Client: The target is uroporphyrin-III C-methyltransferase, or possibly one domain of it. Its sequence is MVISLKRIYEEPDVNDGYRILVDRLWPRGLSKEKAKVDEWMKEVAPSNSLRKAFHSGDLSWEDFEKQYIEELENQHDTLRALVIRAKSEKVTLLYSSKNNEQNNATVLKEYVERMSMK

The starting nanobody is QVQLQESGGGLVQPGGSLRLSCAASGDFDSINRVGWYRQAPGHQRELVAVKAIGRAGLYTESVKGRFTISRDNARKMVYLQMNSLKPEDTAVYYCNAYVLSSSGGEVYNYNYWGQGTQVTVSS

Modelled complex:
């Protein structure tokens, strides 16, 4: 199972495999045609309230991560579909944050990898 | 907008076969992925099969090799061929359609669901 992470503003590549946007908002300035997103999984993105609390500075990264994992526990159908896809072909999770290490996609990747070992 | 109507459910003996149909009305060409889900009493709804444009069908492990999802664009139909049925396949089966589209510079997505069709495998 191969899950990669990529900023959605980077050029799409045929080697990205199945391209999944995991942000709640569509990236500004990017058309559907240019983004080449195969699936927009808004339901696995952090809630608006959680996203706003983190970006306002009200939450540490660790608190954001914990709360986001709690939200993911309510998304069984979508996450199972993601696991099944990732076992069949490479998946690239797309995100817009400039922080390549501390973003929702990094948390989601780890969550899905743990879920797939059950 | 897309409306989905399932048919083809029923009572069947273990080892039997059924073909579920899902008639789509509205903007069928906008559908990026079709799927079948099922829900048994006392259980959460679970994925059975999905098929995205240009990709092979994908299946949950318990049905792999027994079930086949297909999409007929000319007839605007989605099918689930179910072979070698087992009592644990007893459930209400739901057709699903996923749409990713744009209009007026906005991008949106939505999941459409049918009302379900009952499949009962007698034991």
């Amino acid at each position: 199972m191969v899950i990669s992470l990529k900023r959605i503003y980077e050029e799409p590549d045929v080697n990205d495999g199945y391209r999944i946007l995991v942000d709640r908002l569509w990236p500004r300035g990017l058309s559907k045609e240019k983004a080449k997103v195969d699936e927009w999984m808004k339901e696995v993105a952090p809630s608006n309230s959680l996203r706003k609390a983190f970006h306002s500075g009200d939450l540490s990264w660790e608190d954001f991560e914990k709360q986001y994992i709690e939200e993911l526990e309510n998304q069984h159908d979508t996450l199972r579909a993601l696991v099944i896809r990732a076992k069949s072909e490479k998946v690239t999770l797309l995100y817009s944050s400039k922080n390549n290490e501390q973003n929702n996609a990094t948390v989601l990747k780890e969550y899905v990898e743990r879920m797939s070992m059950k | 907008q897309v409306q989905l109507q399932e048919s083809g459910g029923g009572l069947v003996q273990p080892g039997g076969s059924l073909r579920l149909s899902c008639a789509a009305s509205g903007d069928f060409d906008s559908i990026n992925r079709v799927g079948w889900y099922r829900q048994a009493p006392g259980h959460q709804r679970e994925l059975v099969a999905v098929k995205a444009i240009g990709r092979a069908g994908l299946y949950t492990e318990s049905v792999k090799g027994r079930f086949t999802i297909s999409r007929d664009n000319a007839r605007k139909m989605v099918y689930l061929q179910m072979n070698s049925l087992k009592p644990e396949d007893t459930a209400v089966y739901y057709c699903n359609a996923y749409v990713l589209s744009s209009s007026g510079g906005e991008v949106y997505n939505y999941n459409y669901w049918g009302q379900g069709t009952q499949v009962t495998v007698s034991s």

Where is the site?

Consultant: It spans the target's Y18, W26, K32, the stretch from V37 to E43, and a helix from D77 to S88, followed by E89. Numbering is sequential along each chain, not an antibody scheme. All structures and outcomes here are computed, not measured.

Client: Take R to Q at position 33, A to V at 52 and Y to T at 98. R33 salt-bridges target E39, A52 grazes Y18 and R85, and Y98 touches E39 and hydrogen-bonds to W40's backbone. Do these replacements compromise recognition?

Consultant: Yes, predicted recognition falls sharply. V52 packs against target Y18, but Q33 barely reaches E39 and T98 has no steady contact. Losing the charge pair may contribute.

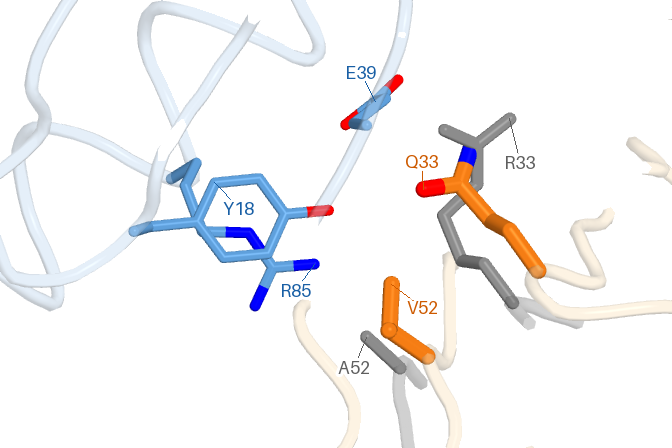
Positions 33 (R to Q) and 52 (A to V) near target Y18, E39 and R85, with old side chains gray, new ones orange and target residues blue. The close-ups each come from a single predicted structure, whose polar contacts are dashed; a bond that most other predictions lack is treated as absent in the text.

Client: Next, L to R at 58 and Y to H at 98. L58, in CDR2, rests on target I84, R85 and S88. True or false: these strengthen binding.

Consultant: False; predicted binding is far weaker, with no reliable pose. Arginine may be unwelcome beside the target's positive R85.

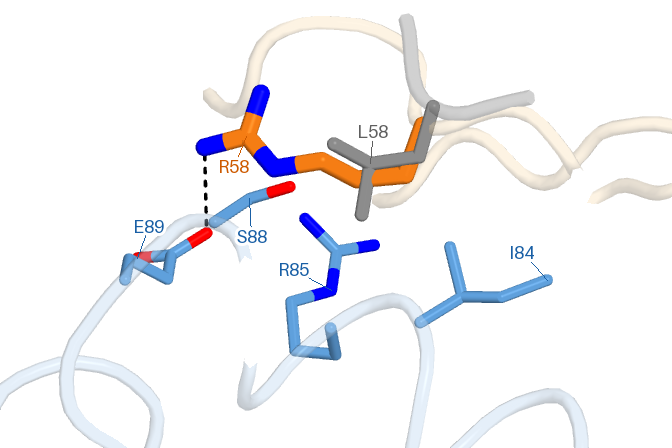
L to R at 58, near target I84, R85, S88 and E89.

Client: In CDR3, take Y to N at 98, by target E39 and W40, and S to D at 102, which touches target K32. Is this a gain in affinity?

Consultant: Yes, predicted affinity improves, making this candidate the parent. N98 only grazes its neighbours, while D102 still touches K32, perhaps with favorable charge. Binder N32 and Y37 gain hydrogen bonds to the backbone of target D38 and D77, respectively. Neither replacement can take sole credit.

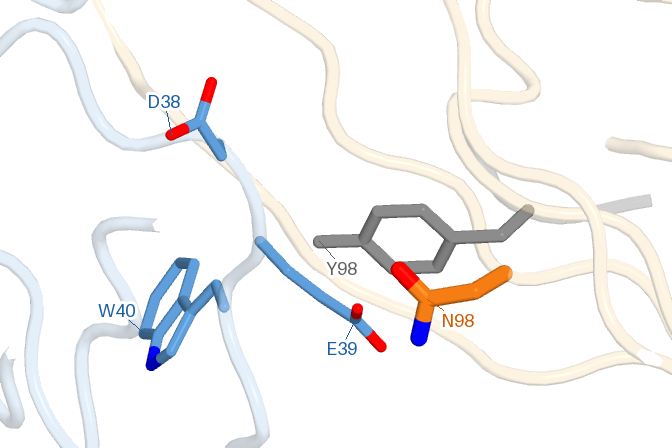
Y to N at 98, near target D38, E39 and W40.

Client: Now N to Y at 32, L to Q at 100 and V to I at 107. N32 bonds to target D38, L100 contacts K32 and W40, and V107 touches both plus W26. These would impair recognition. True?

Consultant: True, modelled recognition declines. Y32 bonds to target W40's backbone and I107 keeps its contacts, but Q100 barely touches anything. A polar amide probably suits this aromatic patch poorly.

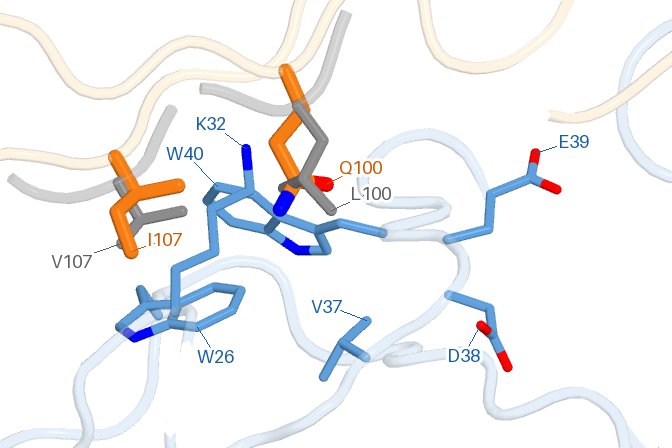
V to I at 107 and L to Q at 100, near target W26, K32 and W40.

Client: Does R to N at 33, with Y to I at 108, compromise recognition? R33 pairs with target E39; Y108 skims W40.

Consultant: Yes, predicted recognition drops. I108 still skims W40, and N33 hydrogen-bonds to target Y18 and E39, apparently a poor exchange for the salt bridge.

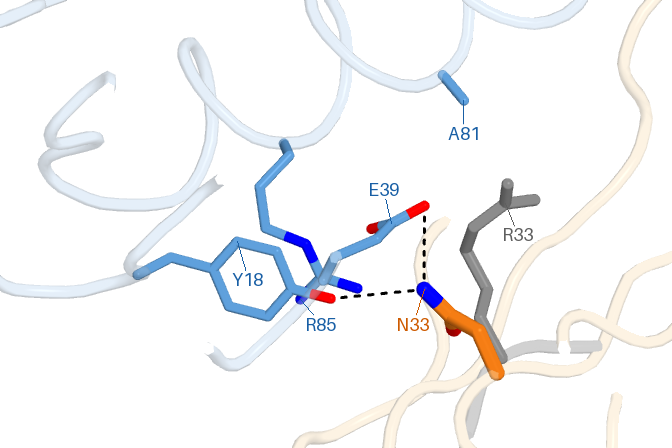
R to N at 33, near target Y18, E39, A81 and R85.

Client: Consider N to G at 32, Y to F at 59 and L to W at 100. N32 bonds to target D38, Y59 brushes I84, and L100 contacts K32 and W40. True or false: binding strengthens.

Consultant: True, computed binding improves, and this becomes the parent. G32 has no steady contact and F59 still brushes I84, while W100 packs against target W26, K32, V37 and W40. Its broad ring plausibly fills that patch better, though the replacements come together.

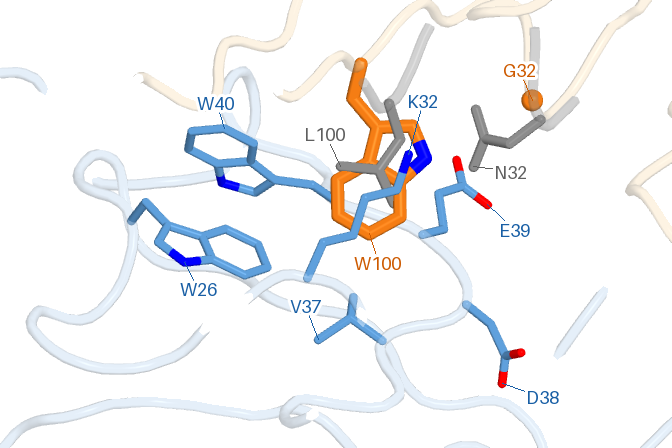
L to W at 100 and N to G at 32, near target W26, K32, V37, D38 and W40.

Client: Next come R to N at 55, L to A at 58 and V to L at 107. R55 salt-bridges target D38 and E89, L58 covers I84, and V107 touches W26 and W40. Does affinity rise?

Consultant: No, predicted affinity falls steeply, and no dependable pose emerges. Removing both charge and nonpolar bulk from CDR2 is a likely cause.

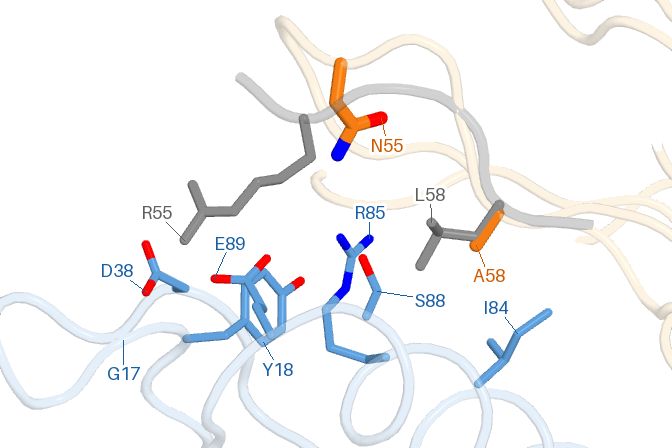
R to N at 55 and L to A at 58, overlaid on the parent's pose near target D38, I84 and E89.

Client: Take L to I at 58, W to F at 100 and N to S at 109. L58 lies on the target helix, W100 on the aromatic patch, and N109 bonds to the backbone of W40 and K42. Recognition would suffer. True?

Consultant: True, and severely in the predictions. F100 keeps the same neighbours, but I58 loses target S88 and S109 loses the W40 hydrogen bond. Small losses of fit may add up.

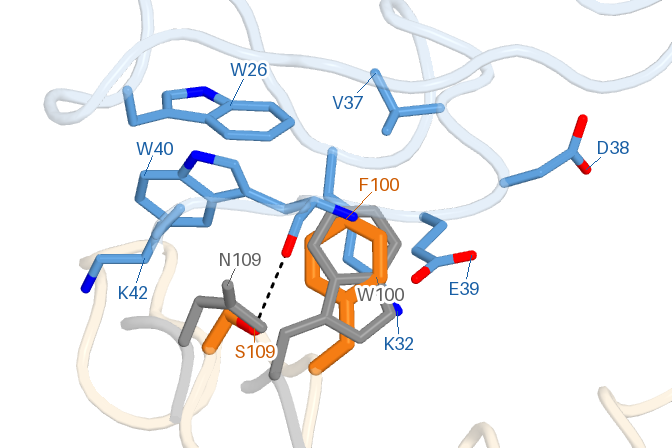
W to F at 100 and N to S at 109, near target W26, K32, W40 and K42.

Client: Do R to Y at 55, L to I at 58 and V to H at 107 compromise recognition? The originals meet the target's D38 and E89, its helix and its tryptophans, respectively.

Consultant: Yes, modelled recognition is much poorer and the pose shifts. H107 keeps both tryptophans, but I58 again misses S88. Y55 hydrogen-bonds to target D38, which probably cannot make up for the salt bridges.

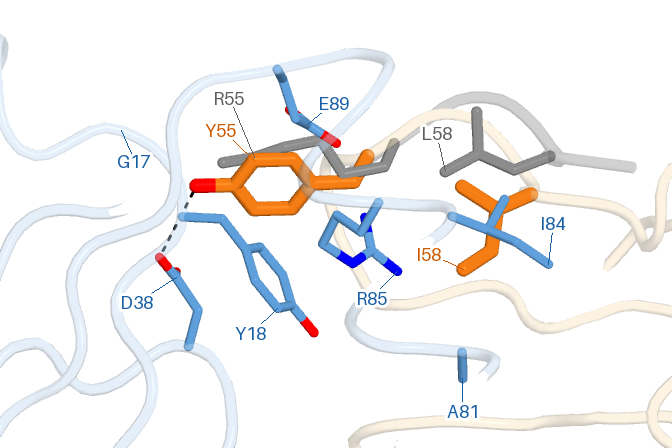
R to Y at 55 and L to I at 58, near target Y18, D38, I84 and E89.

Client: True or false: L to G at 58, on the target helix, and Y to W at 108, skimming target W40, strengthen binding.

Consultant: False; expected binding is far weaker. W108 remains peripheral and G58 hardly reaches target I84, suggesting that leucine's packing matters.

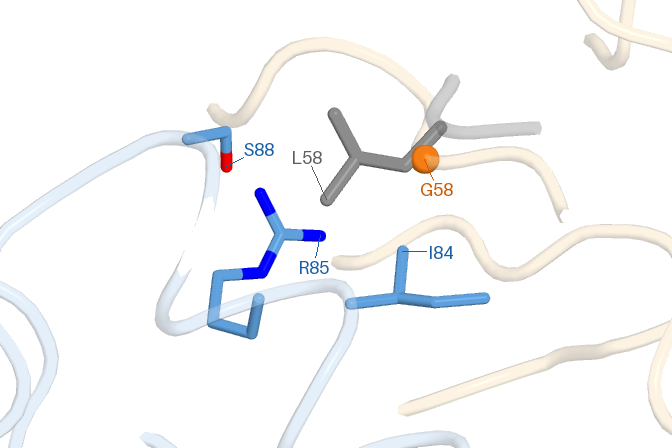
L to G at 58, near target I84, R85 and S88.

Client: What about L to D at 58, again on the helix, with N to M at 98, which grazes target E39 and W40? Is that an affinity gain?

Consultant: No, predicted affinity drops greatly, without a trustworthy pose. Despite nearby target R85, this spot seems to prefer leucine's shape to either charge.

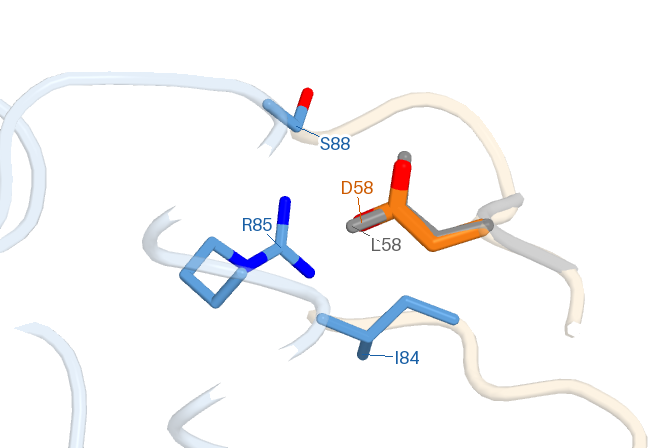
L to D at 58, overlaid on the parent's pose near target I84, R85 and S88.

Client: V to D at 50 and R to N at 55 would impair recognition. True? V50 brushes target A81, I84 and R85; R55 bridges D38 and E89.

Consultant: True, computed recognition is far worse and the pose moves. D50 forms a salt bridge with target R85, but N55 has no steady contact, which likely outweighs it.

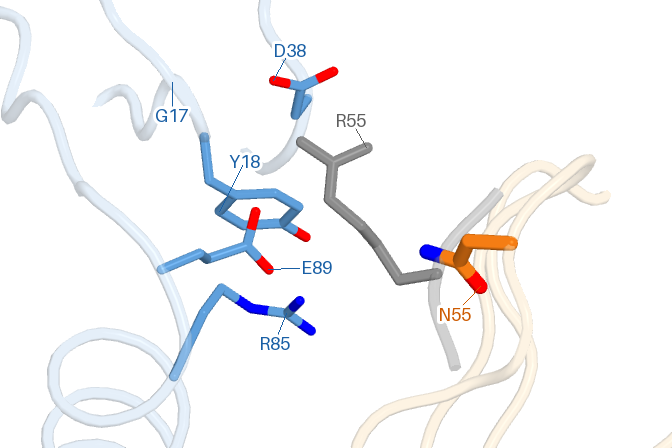
R to N at 55, near target Y18, D38, R85 and E89.

Client: Do F to V at 59, Y to L at 108 and N to G at 109 compromise recognition? F59 and Y108 graze target I84 and W40; N109 bonds to W40 and K42.

Consultant: Yes, predicted recognition weakens. V59 and L108 stay marginal, while G109 loses the backbone hydrogen bonds, the likeliest cost.

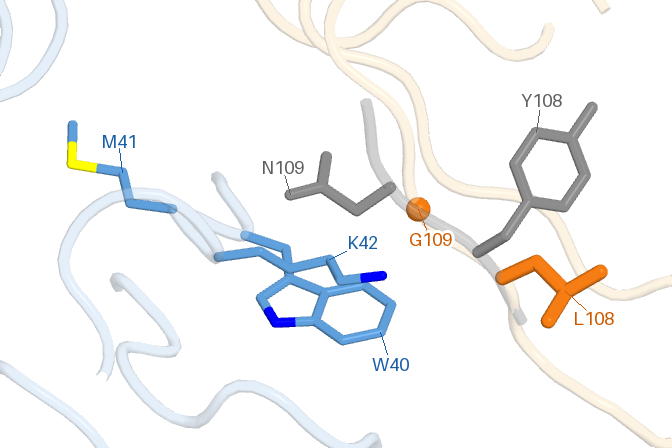
N to G at 109 and Y to L at 108, near target W40, M41 and K42.

Client: True or false: R to Q at 55 and N to I at 109 strengthen binding. R55 pairs with target D38 and E89, N109 with the backbone of W40 and K42.

Consultant: False; modelled binding is much weaker, and the pose is uncertain. Glutamine lacks the charge and isoleucine the hydrogen-bonding side chain, so either could be responsible.

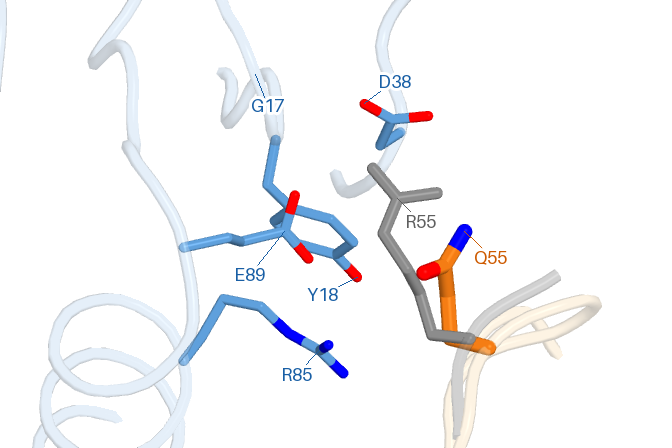
R to Q at 55, overlaid on the parent's pose near target Y18, D38 and E89.

Client: Is R to Y at 55, with W to L at 100, a gain in affinity? R55 holds target D38 and E89; W100 covers W26, K32, V37 and W40.

Consultant: No, predicted affinity falls sharply as the pose shifts. Y55 bonds to D38 without salt bridges, and L100 loses W26 and V37. Both losses probably count.

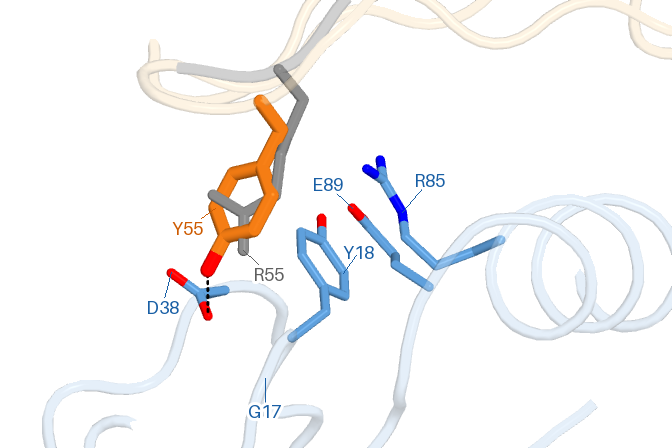
R to Y at 55, near target Y18, D38, R85 and E89.

Client: Which design is best overall?

Consultant: The current parent, carrying G32, F59, N98, W100 and D102. It is predicted to bind far better than the start, with a confidently modelled interface. Its sequence is QVQLQESGGGLVQPGGSLRLSCAASGDFDSIGRVGWYRQAPGHQRELVAVKAIGRAGLFTESVKGRFTISRDNARKMVYLQMNSLKPEDTAVYYCNANVWSDSGGEVYNYNYWGQGTQVTVSS

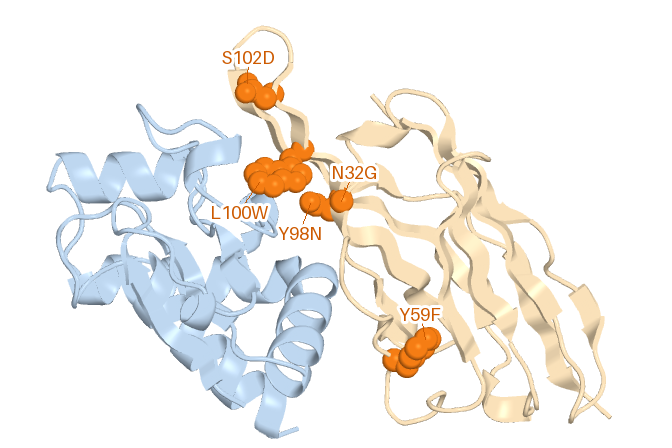
The final complex, with the target pale blue, the binder pale orange and side chains differing from the start as orange spheres.

Client: What does this target want from a binder?

Consultant: The predictions favor arginine at 33 for target E39 and at 55 for D38 and E89, leucine at 58 against I84, R85 and S88, tryptophan at 100 for the patch around W26 and W40, and asparagine at 109 for the backbone of W40 and K42. Binder V107 adds nonpolar packing, and framework Y37 and R45 hold target D77, though neither of those is varied. The predictions disfavor neutralizing R33 or R55, shrinking, reshaping or charging L58, and giving up W100's ring or N109's amide. Every candidate combines replacements, so each preference remains an inference.